Nanobody mutations against a Chryseobacterium DUF3887 domain-containing protein

Target, the DUF3887 domain-containing protein or possibly one domain of it: MKKFLLFFSLFFSAVVFAQSPEQKQILKETQSFMTFLEQKNYDKILEMSHPALTEKFEKQMMIDGFKMIFEGNDQFSMKLNPIADSAYKVSDVYKDGTSQYAFVSFPMNMEMTFKNQKFDADTKKMMVNMMEVQGMKAKFVNDSTLNISKLALTVALKDQSTNNQWKYINHDENNPFYTTIVPVEIIKSAKSYYSDLLLKQKENAN

Starting nanobody, numbered sequentially rather than by an antibody scheme: QVQLQESGGGLVQAGGSLRLSCAASGSLFFILWMGWYRQAPGKQREFVAISMDDADYYAGSVKGRFTISRDNAKNTVYLQMNSLEPEDTAVYYCNVLSLLGSYWGQGTQVTVSA

Predicted starting complex, target first:
């Protein structure tokens, strides 16, 4: 019995899309946000942020807001956990008229410690449920420390409003600091991109 | 569930005064700020005032005329609006940021006639 072996040369062309110089710049600058935050250098953070933030809102208000969110106050303290550079993802660079924009996603993880408070089991469950309704993952590490995580998305924008430089602002549809500054078409694009990322995360976790 | 109830809106003549109130109720934990925004017809919602910790911040167009205040025991924020101008006509929205989320009221209409 003769067996015929057919050898088919299968060429698998892997199309590797290298990141553009602009994508590399956007990624590097977004990663530097964590460096400035660890240094508590909120002036540098505002300098890389969309300029309308300090044009429409007082600079000191923005600094005080950053301090409260990333350091805490008399009632709680905050700790931002390190983010590996490899965990950042940059989108394609999109064009809309004279505007250019891109998105950077990264896993944000923070620990909040409540000063002089301990929570009972029912209160902890309620707090976790409310944070989950807001799209965050939350877990109490102990009776007074809450671990919070979410997939964060930053919009990189370059147009006349940014003096033709790449500037950054976090995507948050409930935040008037974002929705009064970024064009609605870019917000819609960011929302669609973010929804696709969340779906991919859910599929990969299963 | 968090609920915000604005009150105190209405019709007033130019040069008059109004006091807005916003009471927050429900499962609120650690309010970071309470504030006011407004939206005139055909315009984007704009910042008016925020009370954050021990400091108050105002939009330039309302400084000296509007005063924000807070009653932490009642989880209530107030906006005293003096020397009202027709340009202040808008729906005024309460905003609360807590550690557990950001919340908006339904809005209260303020109309300032010439």
């Amino acid at each position: 019995m003769k067996k015929f072996l057919l050898f088919f040369s299968l060429f698998f062309s892997a199309v590797v899309f290298a990141q553009s110089p602009e994508q590399k710049q956007i990624l590097k600058e977004t990663q530097s946000f964590m460096t400035f935050l660890e240094q508590k250098n909120y002036d540098k953070i505002l300098e890389m942020s969309h300029p309308a933030l300090t044009e429409k809102f007082e600079k000191q208000m923005m600094i005080d807001g950053f301090k409260m969110i990333f350091e805490g106050n008399d009632q709680f303290s905050m700790k931002l956990n390190p983010i590996a550079d490899s965990a950042y993802k940059v989108s394609d660079v999109y064009k809309d008229g004279t505007s250019q924009y891109a998105f950077v996603s990264f896993p944000m993880n923070m620990e909040m410690t409540f000063k002089n408070q301990k929570f009972d089991a029912d209160t902890k469950k309620m707090m976790v449920n409310m944070m989950e309704v807001q799209g965050m993952k939350a877990k109490f590490v102990n009776d007074s420390t809450l671990n919070i995580s979410k997939l964060a998305l930053t919009v990189a924008l370059k147009d006349q409003s940014t003096n033709n430089q790449w500037k950054y602002i976090n995507h948050d549809e409930n935040n008037p600091f974002y929705t009064t500054i970024v064009p609605v078409e870019i917000i819609k694009s960011a929302k669609s991109y973010y929804s696709d990322l969340l779906l991919k995360q859910k599929e990969n976790a299963n | 569930q968090v609920q915000l109830q604005e009150s105190g809106g209405g019709l007033v003549q130019a040069g008059g005064s109004l006091r807005l109130s916003c009471a927050a109720s429900g499962s609120l934990f650690f309010i970071l700020w309470m504030g006011w925004y407004r939206q005139a017809p055909g315009k984007q919602r704009e910042f008016v005032a925020i009370s954050m910790d021990d400091a108050d911040y105002y939009a330039g167009s309302v400084k000296g005329r509007f005063t924000i205040s807070r009653d932490n025991a009642k989880n209530t924020v107030y906006l005293q609006m003096n020397s009202l101008e027709p340009e202040d006509t808008a729906v005024y929205y309460c905003n609360v940021l807590s550690l557990l989320g950001s919340y908006w009221g339904q809005g209260t209409q303020v109309t300032v006639s010439a």

All structures here, and all verdicts on whether a mutation helps, harms or preserves binding, are computed rather than measured.

1. The candidate is p.Asp53Glu, in CDR2, where the aspartate hydrogen-bonds to target Asn73. Predicted binding is essentially unchanged, and the starting design remains the incumbent. Glu53 keeps the bond, while neighbouring binder Met52 shifts from target Asp64, Gly65 and Met68 to Met61. Either length of acidic side chain apparently fits.

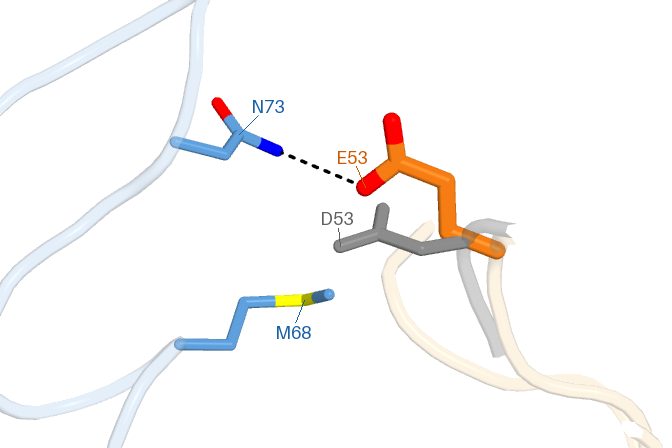
Close-up of p.Asp53Glu with target Met68 and Asn73, showing the old side chain in gray, the new one in orange and target residues in blue. The close-ups each come from a single predicted structure, whose polar contacts are dashed; the text counts only contacts that most of the models share.

2. Next is p.Leu32Phe + p.Tyr57Asp + p.Gly101Ile + p.Tyr103Glu. Leu32 rests against target Met68 and Phe76, while Tyr57 lies on target Met61 and hydrogen-bonds to Asp64. Gly101 and Tyr103 graze target Gln134, the latter also Met130. The set is predicted to be tolerated, without displacing the incumbent. Phe32 keeps the leucine's partners, Asp57 bonds to the backbone of target Glu58, Ile101 meets target Gln134, and Glu103 stays peripheral. New contacts may offset lost ones.

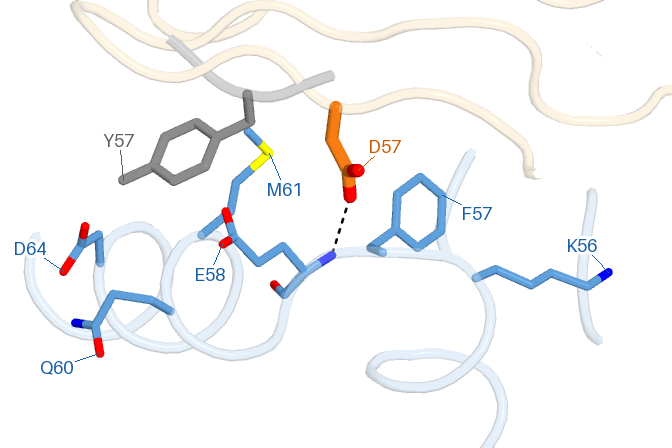
Close-up of p.Tyr57Asp with target Lys56, Phe57, Glu58, Gln60, Met61 and Asp64.

3. This candidate carries p.Ser27Gln + p.Tyr57Phe + p.Leu99Ile + p.Gly101Arg. On the target, Ser27 touches Met130, Tyr57 engages Met61 and Asp64, Leu99 sits against Phe76, Met112 and Phe114, and Gly101 brushes Gln134. It underperforms badly in silico and is dropped. The model cannot place the binder reliably, so there are no new contacts to read. Phenylalanine lacks the hydroxyl that bonds to target Asp64, but any of the mutations could be responsible.

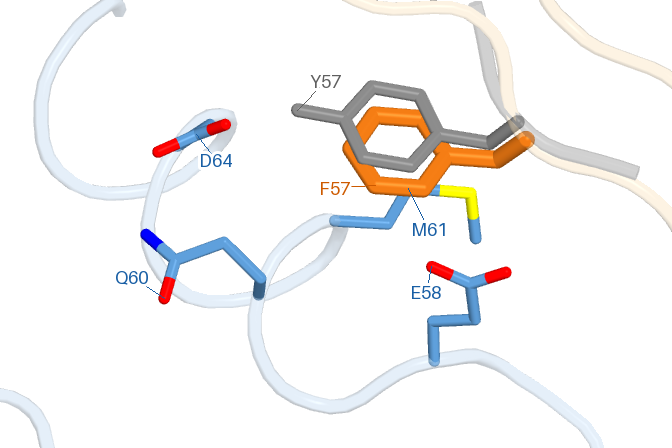
Close-up of p.Tyr57Phe with target Glu58, Gln60, Met61 and Asp64.

4. The mutation p.Leu32His replaces the CDR1 leucine lying against target Met68 and Phe76. By the model, the candidate is about as likely to bind as the incumbent, which stays. His32 finds no consistent partner, but binder Trp33 moves from target Phe177 to Gly65 and Met68. The tryptophan may cover for the lost nonpolar contact.

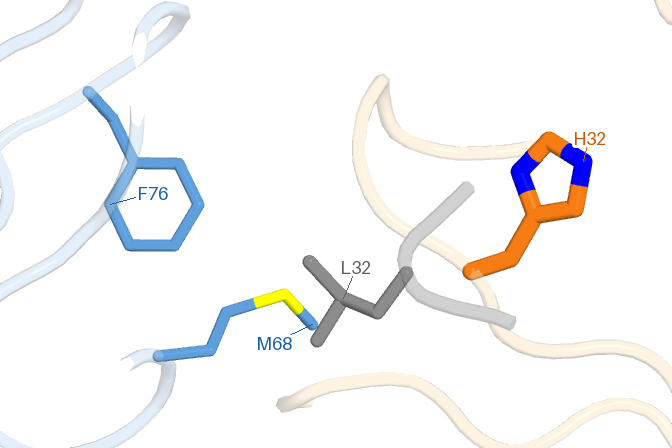
Close-up of p.Leu32His with target Met68 and Phe76.

5. Here the candidate is p.Phe29Leu + p.Ile50Leu + p.Tyr57Leu + p.Ser102Gly. Phe29 contacts target Met126 and Met127, Ile50 and Tyr57 share target Met61, Tyr57 also bonds to target Asp64, and Ser102 skims target Asn174. Predicted binding is far weaker, so the incumbent stands. No dependable binding geometry emerges. Removing aromatic rings from separate patches may cost too much contact surface, though no mutation is isolated.

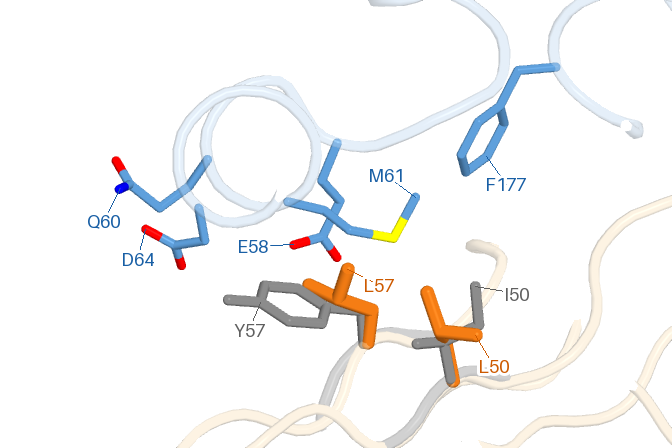
Close-up of p.Tyr57Leu + p.Ile50Leu, overlaid on the incumbent's pose, with target Glu58, Gln60, Met61, Asp64 and Phe177.

6. With p.Ser102Ala, CDR3 gives up a hydroxyl on a residue that only skims target Asn174. The modelled interface holds level, and the incumbent is retained. Ala102 makes glancing contact with target Gln134, suggesting that the serine hydroxyl contributes little.

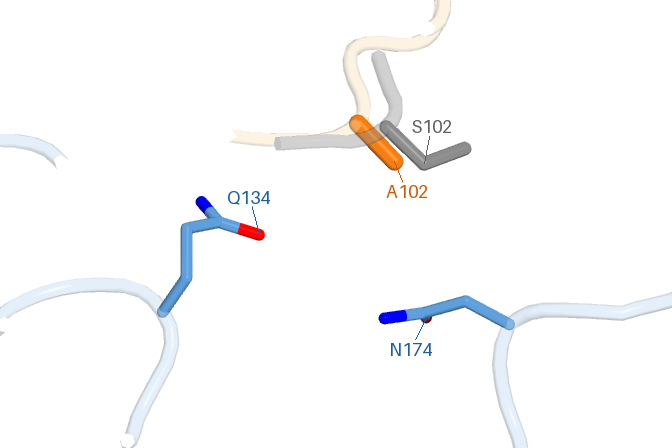
Close-up of p.Ser102Ala with target Gln134 and Asn174.

7. The pair p.Tyr57Val + p.Tyr58Asn alters adjacent CDR2 tyrosines. Tyr57 engages target Met61 and Asp64, whereas Tyr58 just reaches target Glu58. The pair is predicted to be severely damaging and is discarded. The complex is too uncertain to yield contacts. Tyr57 has more interactions to lose, making it the likelier cause, but Tyr58 could also support the loop.

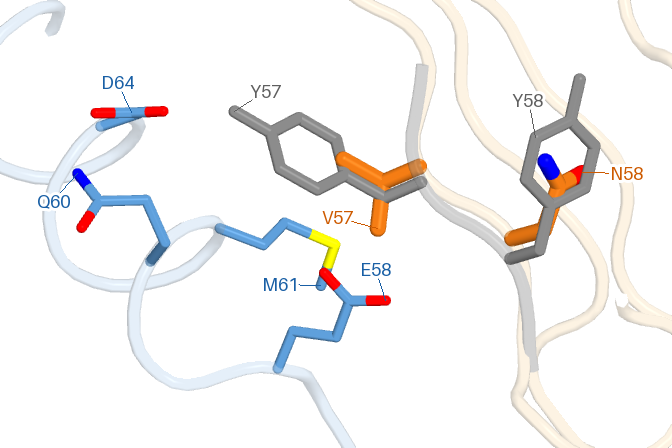
Close-up of p.Tyr57Val + p.Tyr58Asn, overlaid on the incumbent's pose, with target Glu58, Gln60, Met61 and Asp64.

8. The mutation p.Leu99Val shortens the CDR3 side chain facing target Phe76, Met112 and Phe114. The candidate outperforms the starting design in silico and becomes the incumbent. Val99 keeps the same partners, the backbone of binder Ser102 gains a hydrogen bond to target Gln134, and binder Trp33 trades target Phe177 for Ile69. A more compact side chain may let the loop settle closer to these nonpolar strand residues.

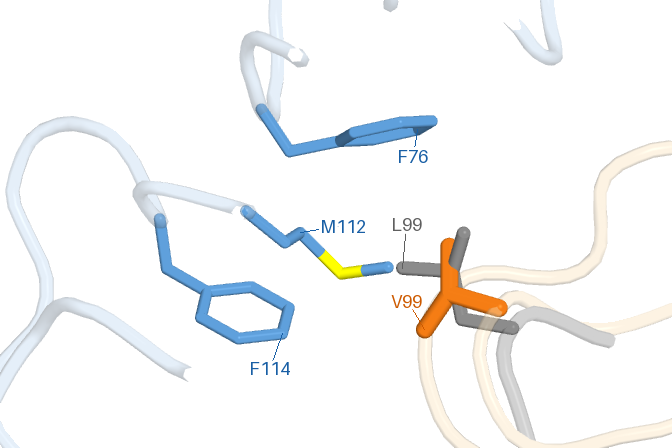
Close-up of p.Leu99Val with target Phe76, Met112 and Phe114.

9. On the Val99 background comes p.Phe30Ile + p.Ser102Asp. Phe30 contacts target Gln75, Phe114 and Phe119, and Ser102 bonds through its backbone to target Gln134. Predicted binding is stronger, and both mutations enter the incumbent. Ile30 exchanges target Phe119 for Phe76, and Asp102 preserves the backbone bond. Binder Trp33, Tyr37 and Arg45 pick up target Gly65, Phe177 and Pro176, respectively. Isoleucine may fit better beside the patch that Val99 occupies, but the credit cannot be divided.

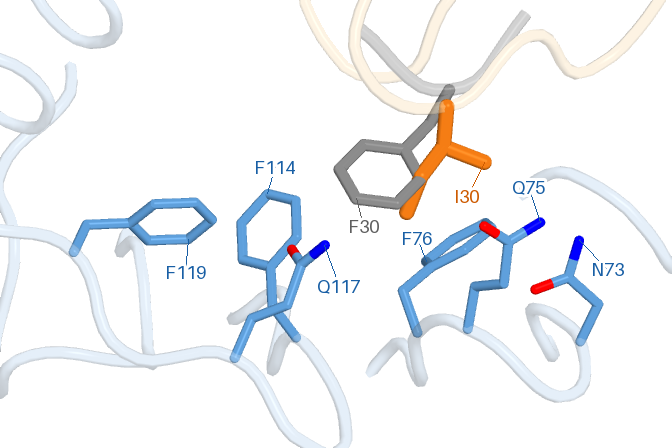
Close-up of p.Phe30Ile with target Asn73, Gln75, Phe76, Phe114, Gln117 and Phe119.

10. The next set is p.Ile30Asn + p.Leu97Glu + p.Val99Leu + p.Asp102Ser. On the target, Ile30 touches Gln75, Phe76 and Phe114, Leu97 touches Ile69, Val99 meets Phe76, Met112 and Phe114, and the Asp102 backbone bonds to Gln134. The modelled interface deteriorates sharply, and nothing is kept. Asn30 hydrogen-bonds to target Gln75 but leaves Phe76, Glu97 has no stable partner, and Ser102 loses the backbone bond. Leu99 retains the valine's contacts. Restoring leucine and putting a polar amide beside an aromatic patch plausibly both cost something.

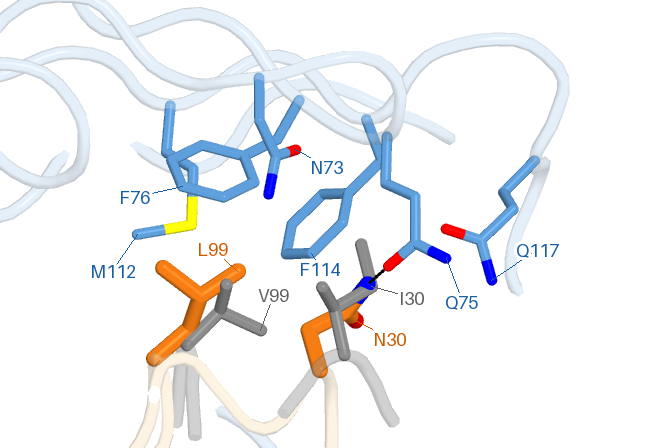
Close-up of p.Val99Leu + p.Ile30Asn with target Asn73, Gln75, Phe76, Met112, Phe114 and Gln117.

11. The candidate is p.Trp33Phe + p.Tyr57Lys + p.Leu100Gln + p.Tyr103His. Trp33 covers target Gly65 and Ile69, and Tyr57 now spans target Glu58, Gln60 and Met61 while bonding to Asp64. Leu100 lies among target Met127, Met130 and Met131, and Tyr103 grazes target Met130 and Gln134. It is much less likely to bind, by the model, and is set aside. No trustworthy pose results. Shrinking or polarising several nonpolar contacts at once may explain this.

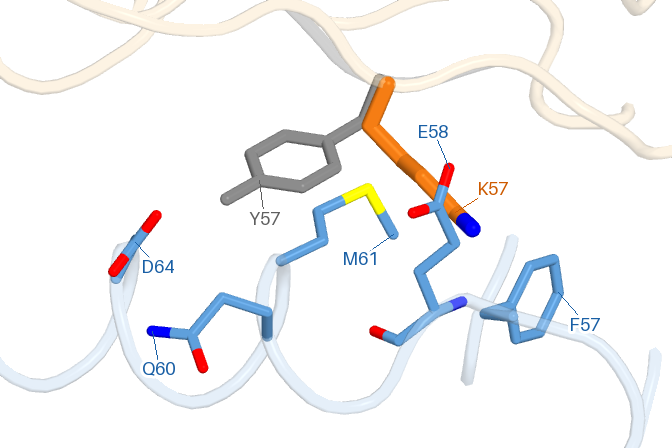
Close-up of p.Tyr57Lys, overlaid on the incumbent's pose, with target Phe57, Glu58, Gln60, Met61 and Asp64.

12. Now comes p.Ser27Pro + p.Asp53Glu + p.Asp56Asn + p.Leu97Glu. Ser27 contacts target Met126 and Met130, Asp53 brushes target Met68 and Asn73, Asp56 has no regular partner, and Leu97 touches target Ile69. The combination is predicted to be advantageous and becomes the incumbent. Pro27 keeps both methionines, and Glu53 rests on target Met68, though near the like-charged Asp74. Neither Asn56 nor Glu97 holds a target contact. Proline may stiffen CDR1 while offering a nonpolar ring, but the contacts do not clearly explain the gain. Glu97, also present in candidate 10, is evidently acceptable in this setting.

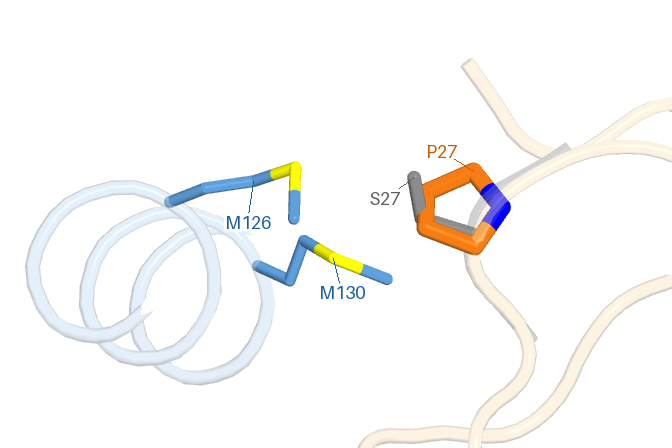
Close-up of p.Ser27Pro with target Met126 and Met130.

13. This candidate combines p.Ile30Leu + p.Glu53Gly + p.Val99Leu + p.Asp102Ser. Ile30 and Val99 share target Phe76 and Phe114, also reaching Gln75 and Met112, respectively. Glu53 lies on target Met68, and the Asp102 backbone bonds to target Gln134. Predicted binding falls steeply, leaving the incumbent in place. Leu30 keeps the isoleucine's partners, but Leu99 holds only target Met112, Gly53 scarcely reaches target Met68, and Ser102 switches to target Asn174. Leucines at both 30 and 99 may crowd each other, an inference the combined mutations cannot confirm.

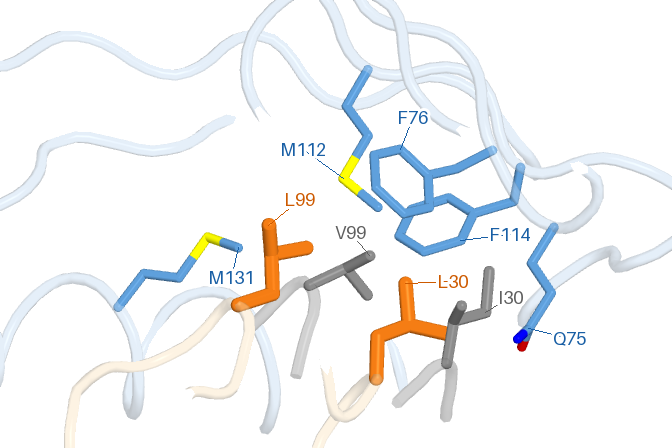
Close-up of p.Ile30Leu + p.Val99Leu with target Gln75, Phe76, Met112, Phe114 and Met131.

14. Next is p.Leu32Ile + p.Ile50Val + p.Tyr57Arg + p.Tyr58Val. On the target, Leu32 touches Met68 and Phe76, Ile50 touches Met61, Tyr57 engages Glu58, Gln60, Met61 and Asp64, and Tyr58 skims Glu58. The candidate underperforms by a wide margin in silico and is not kept. Arg57 forms salt bridges with target Glu58 and Asp64 and, like Val50, still meets Met61. However, binder Lys63 loses its own bridge to target Glu58, Ile32 loses target Phe76, and Val58 disengages. The new charge pairs seem insufficient to repay these losses.

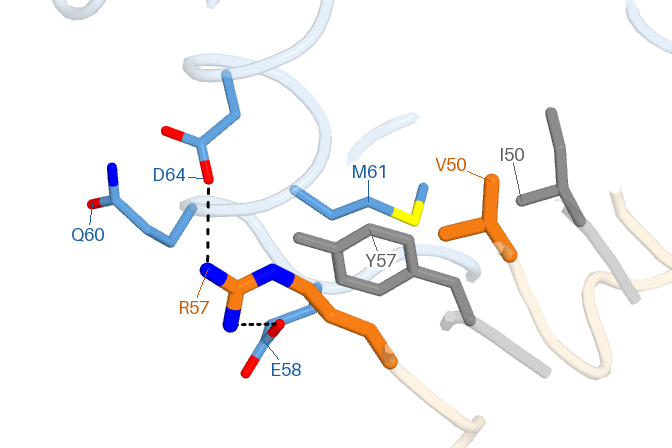
Close-up of p.Tyr57Arg + p.Ile50Val with target Glu58, Gln60, Met61 and Asp64.

15. Alone, p.Tyr57Thr replaces the tyrosine that lies across target Glu58, Gln60 and Met61 and bonds to Asp64. The mutation is predicted to be highly damaging, and the incumbent stays. Thr57 touches target Phe57 and Met61 without the hydrogen bond, and binder Phe47 and Ile50 slip off target Met61. Tyrosine probably helps by combining broad contact with polar reach. Asp57 was tolerated in candidate 2, perhaps through its alternative bond or its accompanying mutations.

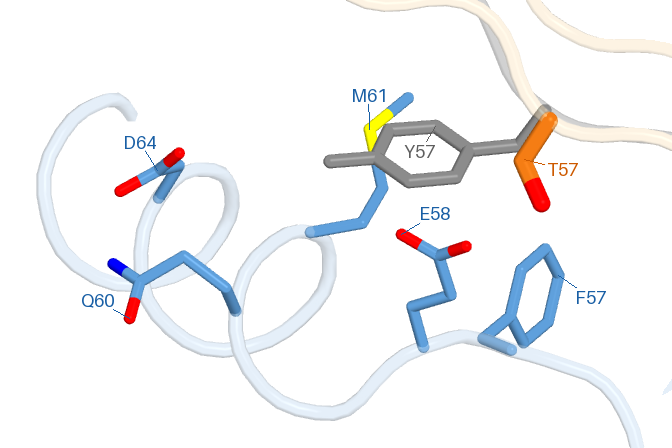
Close-up of p.Tyr57Thr with target Phe57, Glu58, Gln60, Met61 and Asp64.

16. The mutation p.Leu100Arg puts a charge on the CDR3 residue nestled among target Met127, Met130 and Met131. The modelled interface deteriorates greatly, and the candidate is rejected. Arg100 bonds to the backbone of target Met130 and contacts Met130 and Gln134, but leaves Met127 and Met131. Binder Pro27 and Phe29 lose contacts too. This methionine cluster appears to prefer a nonpolar occupant, consistent with the result for the Gln100-containing candidate 11.

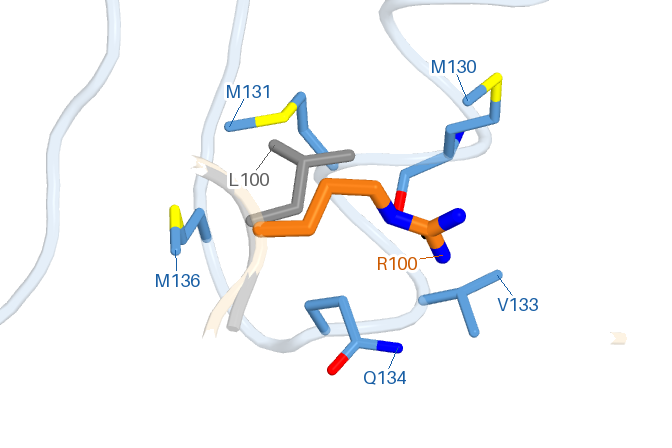
Close-up of p.Leu100Arg, with the incumbent overlaid on the new pose, and target Met130, Met131, Val133, Gln134 and Met136.

The best design is candidate 12, carrying p.Ser27Pro + p.Phe30Ile + p.Asp53Glu + p.Asp56Asn + p.Leu97Glu + p.Leu99Val + p.Ser102Asp. Its predicted binding is far stronger than that of the starting design, and its interface is modelled with confidence.

Final sequence: QVQLQESGGGLVQAGGSLRLSCAASGPLFIILWMGWYRQAPGKQREFVAISMEDANYYAGSVKGRFTISRDNAKNTVYLQMNSLEPEDTAVYYCNVESVLGDYWGQGTQVTVSA

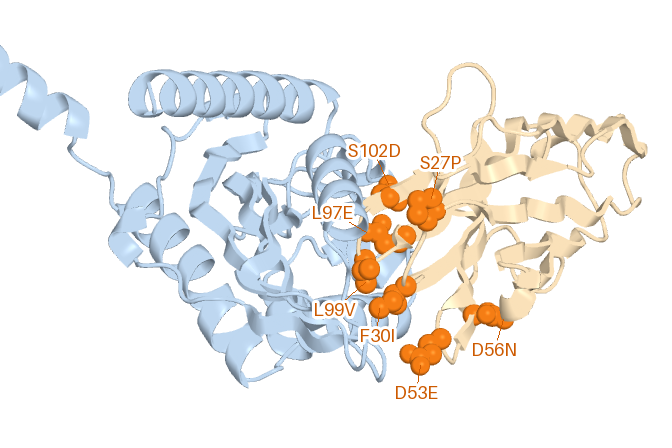
The whole final complex, with the target pale blue, the binder pale orange and side chains that differ from the start as orange spheres.

For this target, the predictions favor shape-matched nonpolar contact. Target Phe76, Met112 and Phe114 suit a compact valine at binder position 99, with isoleucine alongside at 30, although only the valine's benefit is isolated. The target's helical Met126, Met127, Met130 and Met131 are covered by binder Pro27, Phe29 and Leu100, and position 100 is best kept nonpolar. Around target Met61 and Asp64, the model favors binder Tyr57, supported by Phe47, Ile50 and the Lys63 salt bridge to target Glu58. Binder Trp33 covers target Gly65, Met68 and Ile69, while framework Tyr37, Phe47 and Trp104 cover target Pro176 and Phe177, though none is tested alone.

Binder positions 32, 53 and 102 allow some variation, and the bond from 102 to target Gln134 uses the backbone rather than a particular side chain. The predictions argue against arginine at 100, a return to leucine at 99, and replacing Tyr57, where only aspartate appears in a tolerated candidate. An added hydrogen bond or salt bridge should not be expected to make up for lost nonpolar fit.